# Designing a nanobody against a Clostridium DUF86 protein

The target is a DUF86 domain-containing protein from Clostridium, or possibly one domain of it. The modelled site is a helical surface mixing exposed aromatic side chains with glutamates and small residues.

Target sequence: MNEQFEALKSVKEYMVNLINGIERAVEYFQAGEERKACELISPITEGIQWMSEALMLTKNIHHQDITLQDMNEKLKEIVEAFENEDFILIADLFEYELKPILEDIQKNINKVVVS

Starting nanobody: QVQLVESGGGLVQAGGSLRLSCAASGNLDLIRTVGWYRQTPGSQRELVATIRRTFRSYAGNTNYVDSVKGRFTISGDNAKNTVYLQMSSLKPEDTAVYYCNLSKIGMEDLTYYNYWGQGTQVTVSS

A model of the two together, with the target as the first chain:
Amino acid sequence: MNEQFEALKSVKEYMVNLINGIERAVEYFQAGEERKACELISPITEGIQWMSEALMLTKNIHHQDITLQDMNEKLKEIVEAFENEDFILIADLFEYELKPILEDIQKNINKVVVS
Amino acid sequence: QVQLVESGGGLVQAGGSLRLSCAASGNLDLIRTVGWYRQTPGSQRELVATIRRTFRSYAGNTNYVDSVKGRFTISGDNAKNTVYLQMSSLKPEDTAVYYCNLSKIGMEDLTYYNYWGQGTQVTVSS
């Protein structure tokens, strides 16, 4: 139990930076700085995968199963958009789909870690 | 800041075995892949084996270069923060300096970081 709680503290800390990174990638896309935006895609997707793995292993204390499935679906869409070089779609998926899911997870994790 | 220390190299006769160790210390959050590379003088470093780390566990996928498949095994020990390369049926062609590489994501900046050890010499005599 303490190990799972410590894992969630690490996730909580990381999610602040992950969400900020997504916002930076969207800003780069909107400014036409596609190379800079694309440099963030792989670290963002790997970081989400790390987070998803951690959240799956701690689901007994936060119960985020359903939200993680939605997030994994969006990651698949982002990977497909990246393979097709559809940067407009990637930016939209980041801003309007992925970021809200992450913010909801963050809110719920903050309640568990703080309480 | 991650530090990697390799050990376990040495001189061994063809057909013998060695176990290399890569001990990691420092900030070990967000590790994604640990691998072994080798280099002979005048050549580029070549990949030997990798192990993917799922959240705080070395239970992820492994990958090997064809020339070592079936002879080398990569594994990890979470409690010791150590990755191993078990080398069996060694050949003179395996003679090289072996390097450990650790790839992670930065907790604060979403950048890939690669860290390298100092290397350990493996010499296989015929």

All structures and binding outcomes here are computed predictions, with no measurement behind them. Numbering runs sequentially along each chain rather than following an antibody scheme. Each variant is made from the best design so far, called the template, and every substitution is in the binder.

## The three CDR loops

Do R to S at position 32, G to I at position 106 and Y to H at position 112 improve predicted recognition? R32 forms salt bridges with target E46 and E53 and rests on W50. G106 grazes target Y14, while Y112 hydrogen-bonds to target S42 and packs against P43.

Result: No, predicted recognition worsens sharply, and the binder cannot be placed reliably. Losing arginine's charge beside two glutamates may contribute, but the three effects cannot be separated.

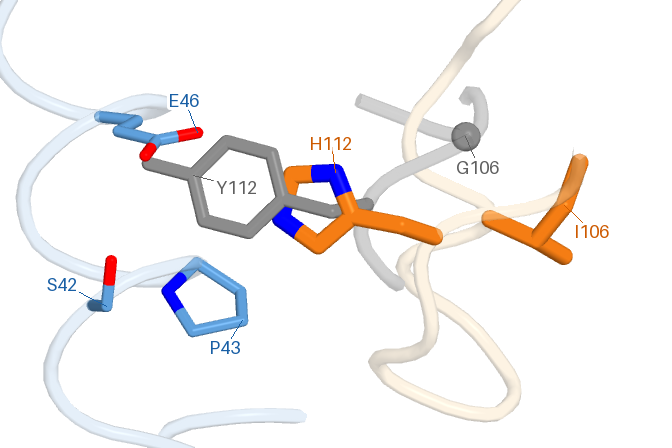
Y to H at position 112 and G to I at position 106 near target S42, P43 and E46, with old side chains gray, new ones orange and target residues blue. Throughout, dashed lines are the polar contacts of just the one model drawn; the discussion ignores those that don't recur across predictions.

Is predicted binding better after L to I at position 30, R to H at position 56 and E to P at position 108? L30 lies against target Y14 and W50, R56 hydrogen-bonds to target S10, and E108 brushes target N17.

Result: It is far worse, with no dependable bound arrangement. Altered packing, a shorter hydrogen-bond donor or proline's rigidity could each be responsible.

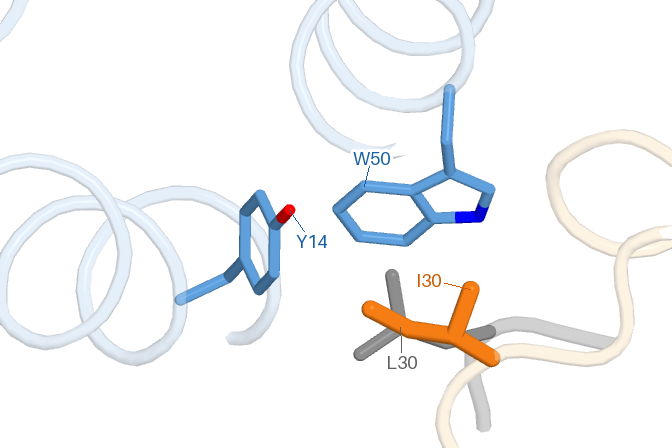
L to I at position 30, with target Y14 and W50.

Would Y to F at position 58 hurt the binder's grip? Y58, in CDR2, makes no lasting contact with the target.

Result: No, it is predicted to improve it, and this variant becomes the template. F58 also stays off the target, although binder I105 gains contact with target P43. The contacts do not explain why removing the hydroxyl helps.

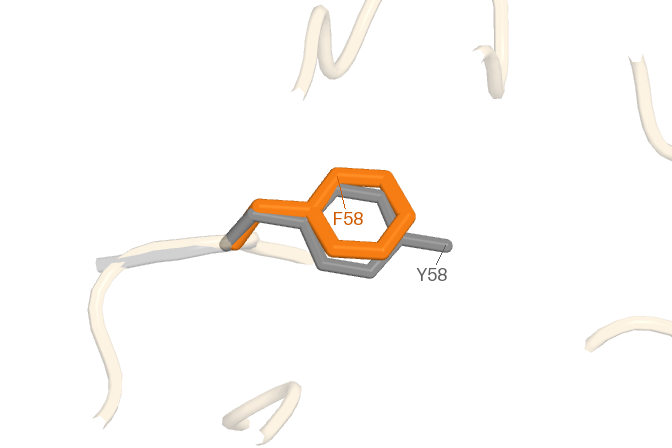
Y to F at position 58, with no target residue near enough to draw.

## Beside target Y14 and W50

Is the variant with L to V at position 110 a better binder than the template? L110, in CDR3, packs against target Y14 and G21.

Result: No, it is predicted to be poorer. V110 touches target P43 and I44 instead. Valine is probably too short to bridge both sides of this hydrophobic patch.

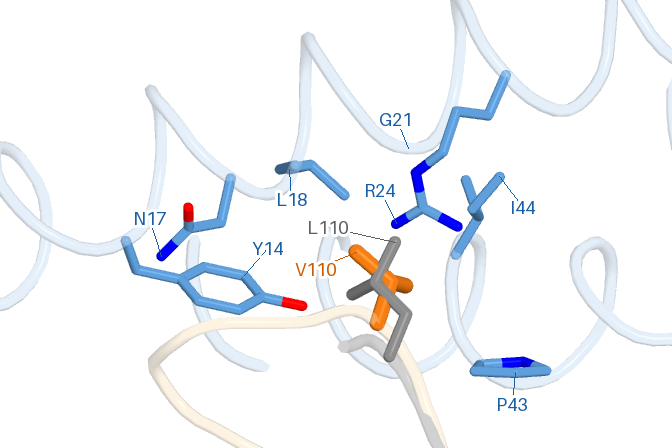
L to V at position 110, with target Y14, G21, P43 and I44.

Does D to E at position 29 improve recognition? In the template, this CDR1 aspartate sits against target W50.

Result: No, predicted recognition worsens. E29 only skims target S10 and W50, and binder Y112 loses a hydrogen bond to target E46. The charge is unchanged, so the extra length may fit poorly.

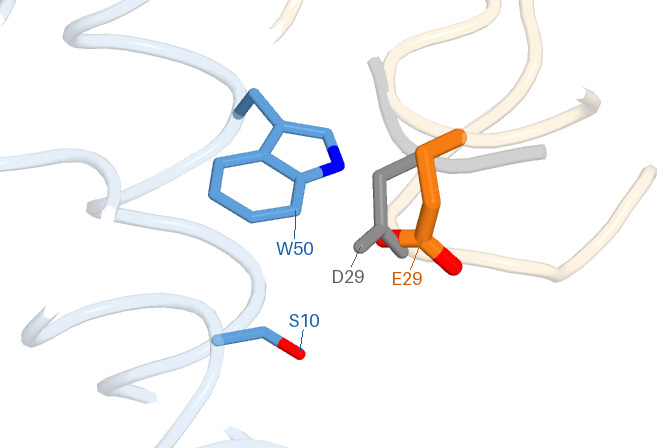
D to E at position 29, with target S10 and W50.

Is binding better after L to F at position 110? The template's leucine still rests on target Y14 and G21.

Result: Yes, predicted binding is better, and F110 is carried forward. The ring contacts target N17, L18, G21, P43 and I44. Binder E108 gains a backbone hydrogen bond to target R24, although Y112 loses its bond to target S42. Glycine has no side chain, so target G21 likely leaves a hollow that phenylalanine fills better than leucine or valine.

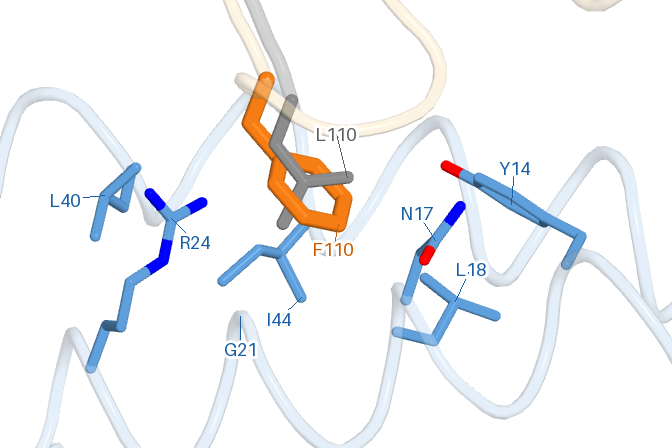
L to F at position 110, with target L18, G21, L40 and I44.

Would L to G at position 30, F to Y at position 58 and E to S at position 108 hurt the grip? L30 contacts target Y14 and W50, F58 has no steady partner, and E108 makes the backbone bond to target R24.

Result: Yes, predicted binding weakens greatly. G30 hardly reaches target W50, S108 only brushes target N17, and Y58 remains off the target. Lost leucine packing is a plausible cause, but this variant also undoes the helpful substitution at 58.

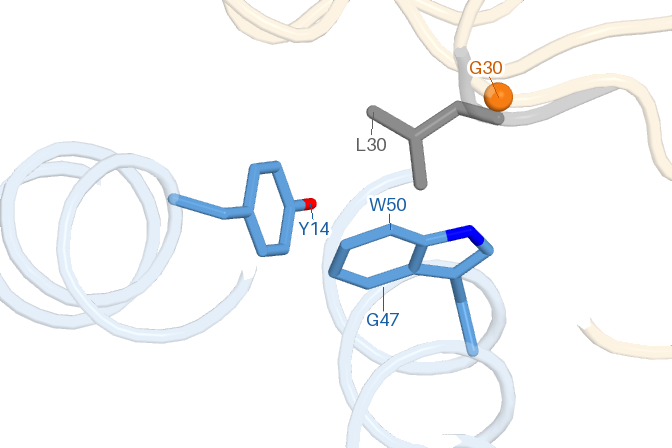
L to G at position 30, with target Y14, G47 and W50.

## CDR2 and CDR3 along the helices

Do I to V at position 31, M to F at position 107 and T to V at position 111 make a better binder? I31 and T111 have no steady target partners. M107 packs against target Y14 and makes a backbone hydrogen bond to N17.

Result: Yes, this is predicted to be the better binder, and all three enter the template. F107 keeps the backbone bond and spreads over target E13, Y14 and N17, while neither valine holds a contact. The broader ring may help, though no substitution can take sole credit.

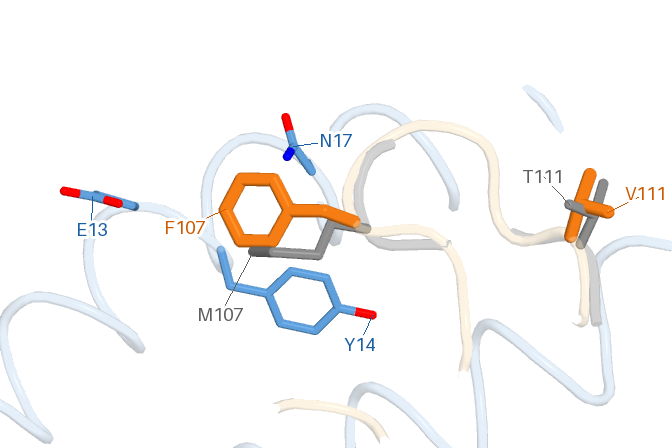
M to F at position 107 and T to V at position 111, with target E13, Y14 and N17.

Do F to Y at position 55, E to I at position 108 and Y to P at position 112 improve recognition? F55 nestles among target A7, W50, E53, A54 and L57, with a backbone bond to E53. E108 touches target N17 and R24, and Y112 engages target S42 and P43.

Result: No, predicted recognition is much worse. Y55 keeps most of its contacts, but I108 only grazes target N17 and P112 disengages. This suggests that the CDR3 substitutions bear much of the cost.

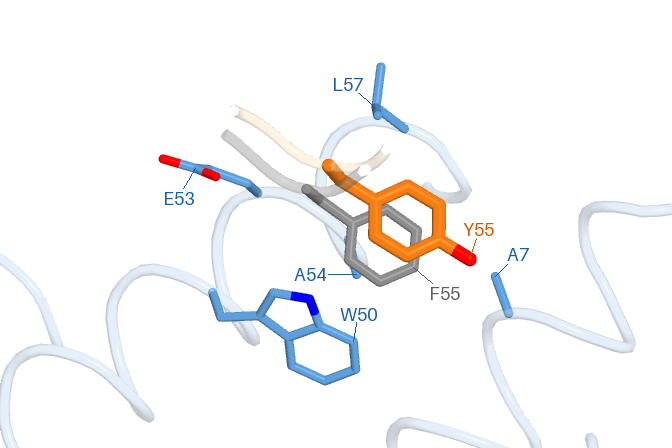
F to Y at position 55, with target A7, W50, E53, A54 and L57.

Is binding better after R to L at position 56? R56 hydrogen-bonds to target S10.

Result: No, predicted binding is worse. L56 finds no stable partner, probably because it is shorter and its side chain cannot donate a hydrogen bond.

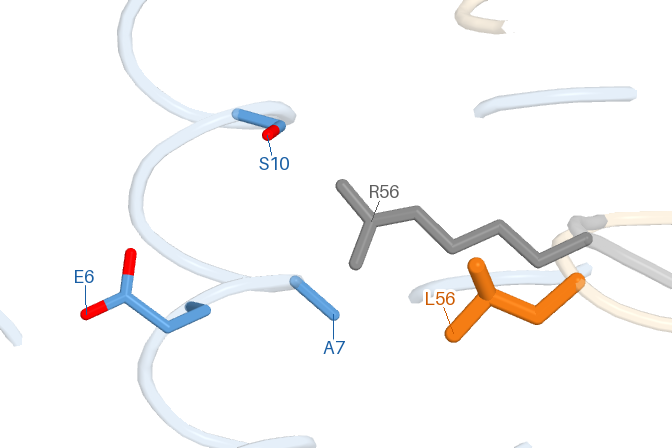
R to L at position 56, with target E6, A7 and S10.

Would Y to K at position 112 hurt the grip? Y112 hydrogen-bonds to target S42 and lies against S42 and P43.

Result: Yes, it is predicted to weaken binding. K112 scarcely touches target S42. A flexible lysine seems a poor replacement for a ring that both packs and hydrogen-bonds.

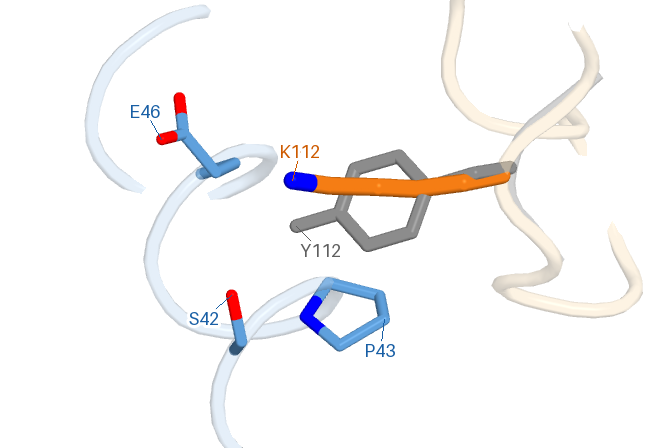
Y to K at position 112, with target S42, P43 and E46.

## Around target W50 and E46

Does D to L at position 29 give a better binder than the template? D29 leans on target W50.

Result: No, it is predicted to be poorer. L29 still packs on that tryptophan, but binder R56 loses target S10 and binder E108 loses target N17. Contact with the ring appears insufficient; aspartate may also help shape the loop.

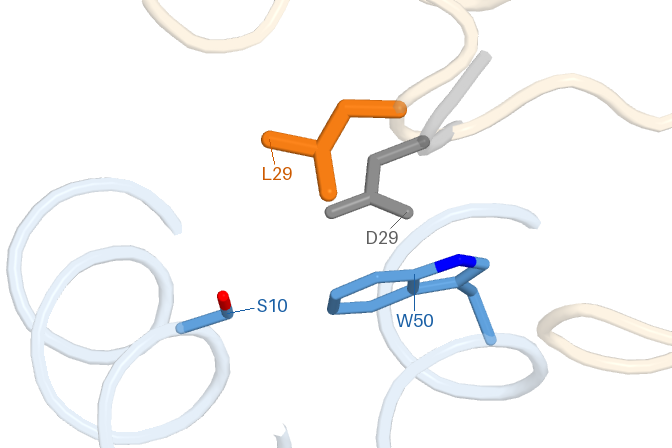
D to L at position 29, with target S10 and W50.

Do F to P at position 55, F to W at position 107 and Y to R at position 112 improve recognition? F55 occupies the patch between target A7 and L57, F107 covers target E13, Y14 and N17, and Y112 meets target S42 and P43.

Result: No, predicted recognition falls steeply. P55 loses target A7, L57 and the backbone bond to E53. W107 shifts toward target S10 and W50, while R112 bonds to target S42 without packing. Giving up two well-seated rings probably matters, though neither loss is isolated here.

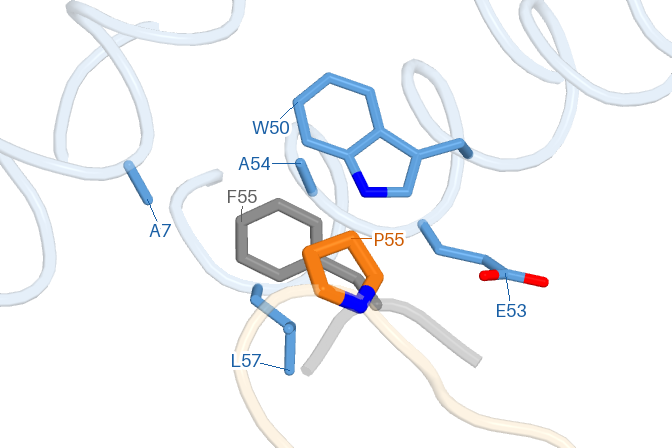
F to P at position 55, with target A7, W50, E53, A54 and L57.

Is binding better after I to G at position 105? I105 packs against target P43 and E46.

Result: No, predicted binding is far worse. G105 holds no contact, and binder R32 lets go of target W50 and E53. Removing the side chain likely leaves a cavity and loosens CDR3.

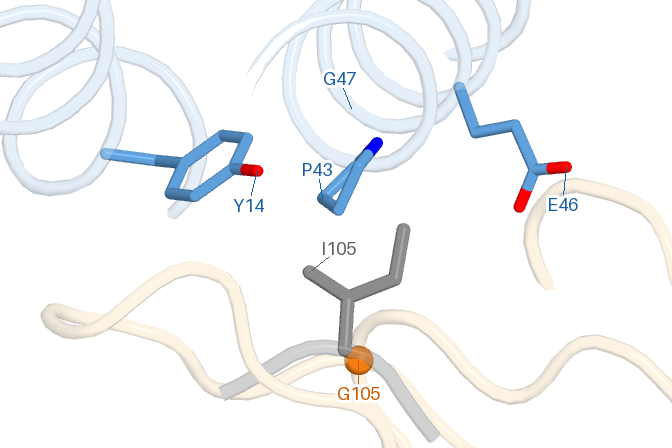
I to G at position 105, with target Y14, P43, E46 and G47.

Would L to G at position 30, on its own, hurt the grip? L30 spans target Y14 and W50.

Result: Yes, predicted binding weakens greatly. G30 only just reaches target W50, and binder D29 loses its contact there. Leucine probably anchors CDR1 between the two rings, so its removal could account for much of the earlier decline with G30.

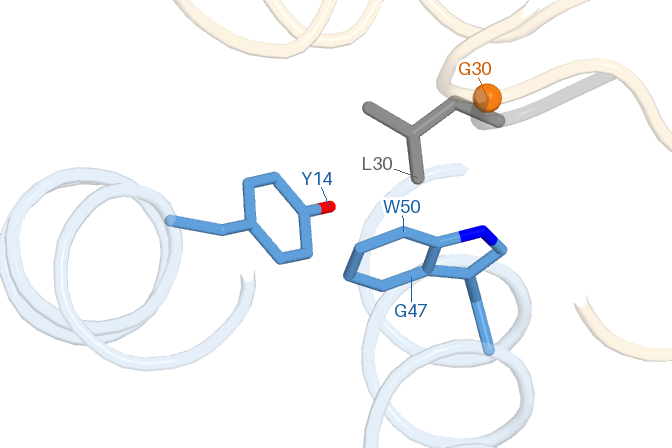
L to G at position 30, with target Y14, G47 and W50.

Does D to S at position 29 give a better binder? The template's aspartate rests on target W50.

Result: No, it is predicted to be poorer. S29 makes only glancing contact with target W50, and binder R32 no longer packs there. Since glutamate, leucine and serine all fall short, aspartate's combination of size and charge may be what suits this position.

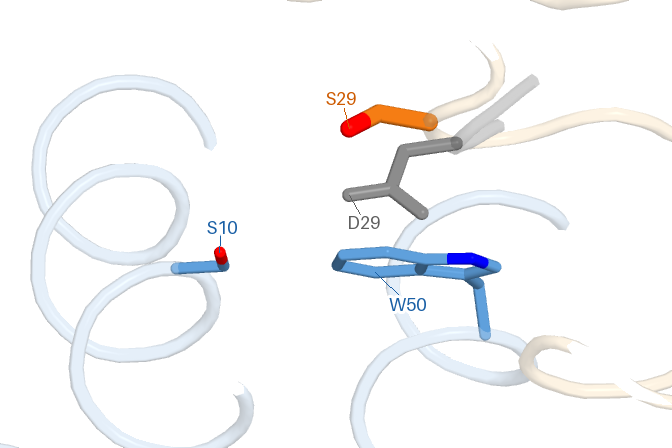
D to S at position 29, with target S10 and W50.

## What this target wants

The best design carries V31, F58, F107, F110 and V111. It is predicted to bind far better than the starting nanobody, with a confidently modelled interface.

Final sequence: QVQLVESGGGLVQAGGSLRLSCAASGNLDLVRTVGWYRQTPGSQRELVATIRRTFRSFAGNTNYVDSVKGRFTISGDNAKNTVYLQMSSLKPEDTAVYYCNLSKIGFEDFVYYNYWGQGTQVTVSS

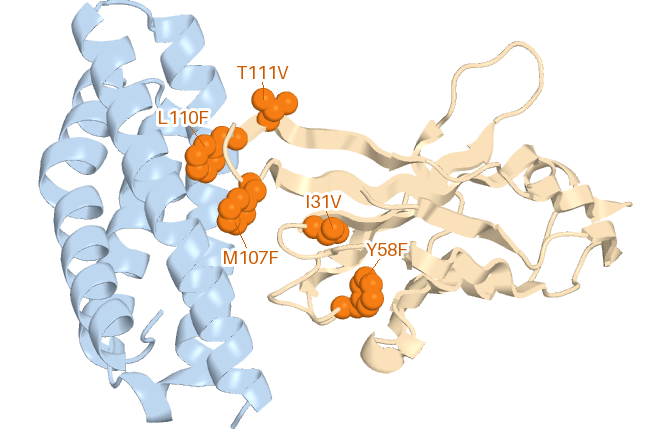
The final complex, with the target pale blue, the binder pale orange and the side chains that differ from the start as orange spheres.

The predictions favor substantial hydrophobic side chains at the core: binder L30 across target Y14 and W50, I105 against target P43 and E46, and F110 over target G21. Phenylalanine also appears suitable at binder positions 55 and 107, although both were changed only alongside other substitutions.

Around this core, the modelled interface uses binder R32 and R52 to pair with target E46, with R32 also reaching E53. The predictions favor keeping aspartate at 29, arginine at 56 for target S10, and tyrosine at 112 for target S42 and P43. Away from the contacts, they prefer phenylalanine to tyrosine at 58.

They argue against glycine at 30 or 105, valine at 110, leucine at 56, lysine at 112, and glutamate, leucine or serine at 29.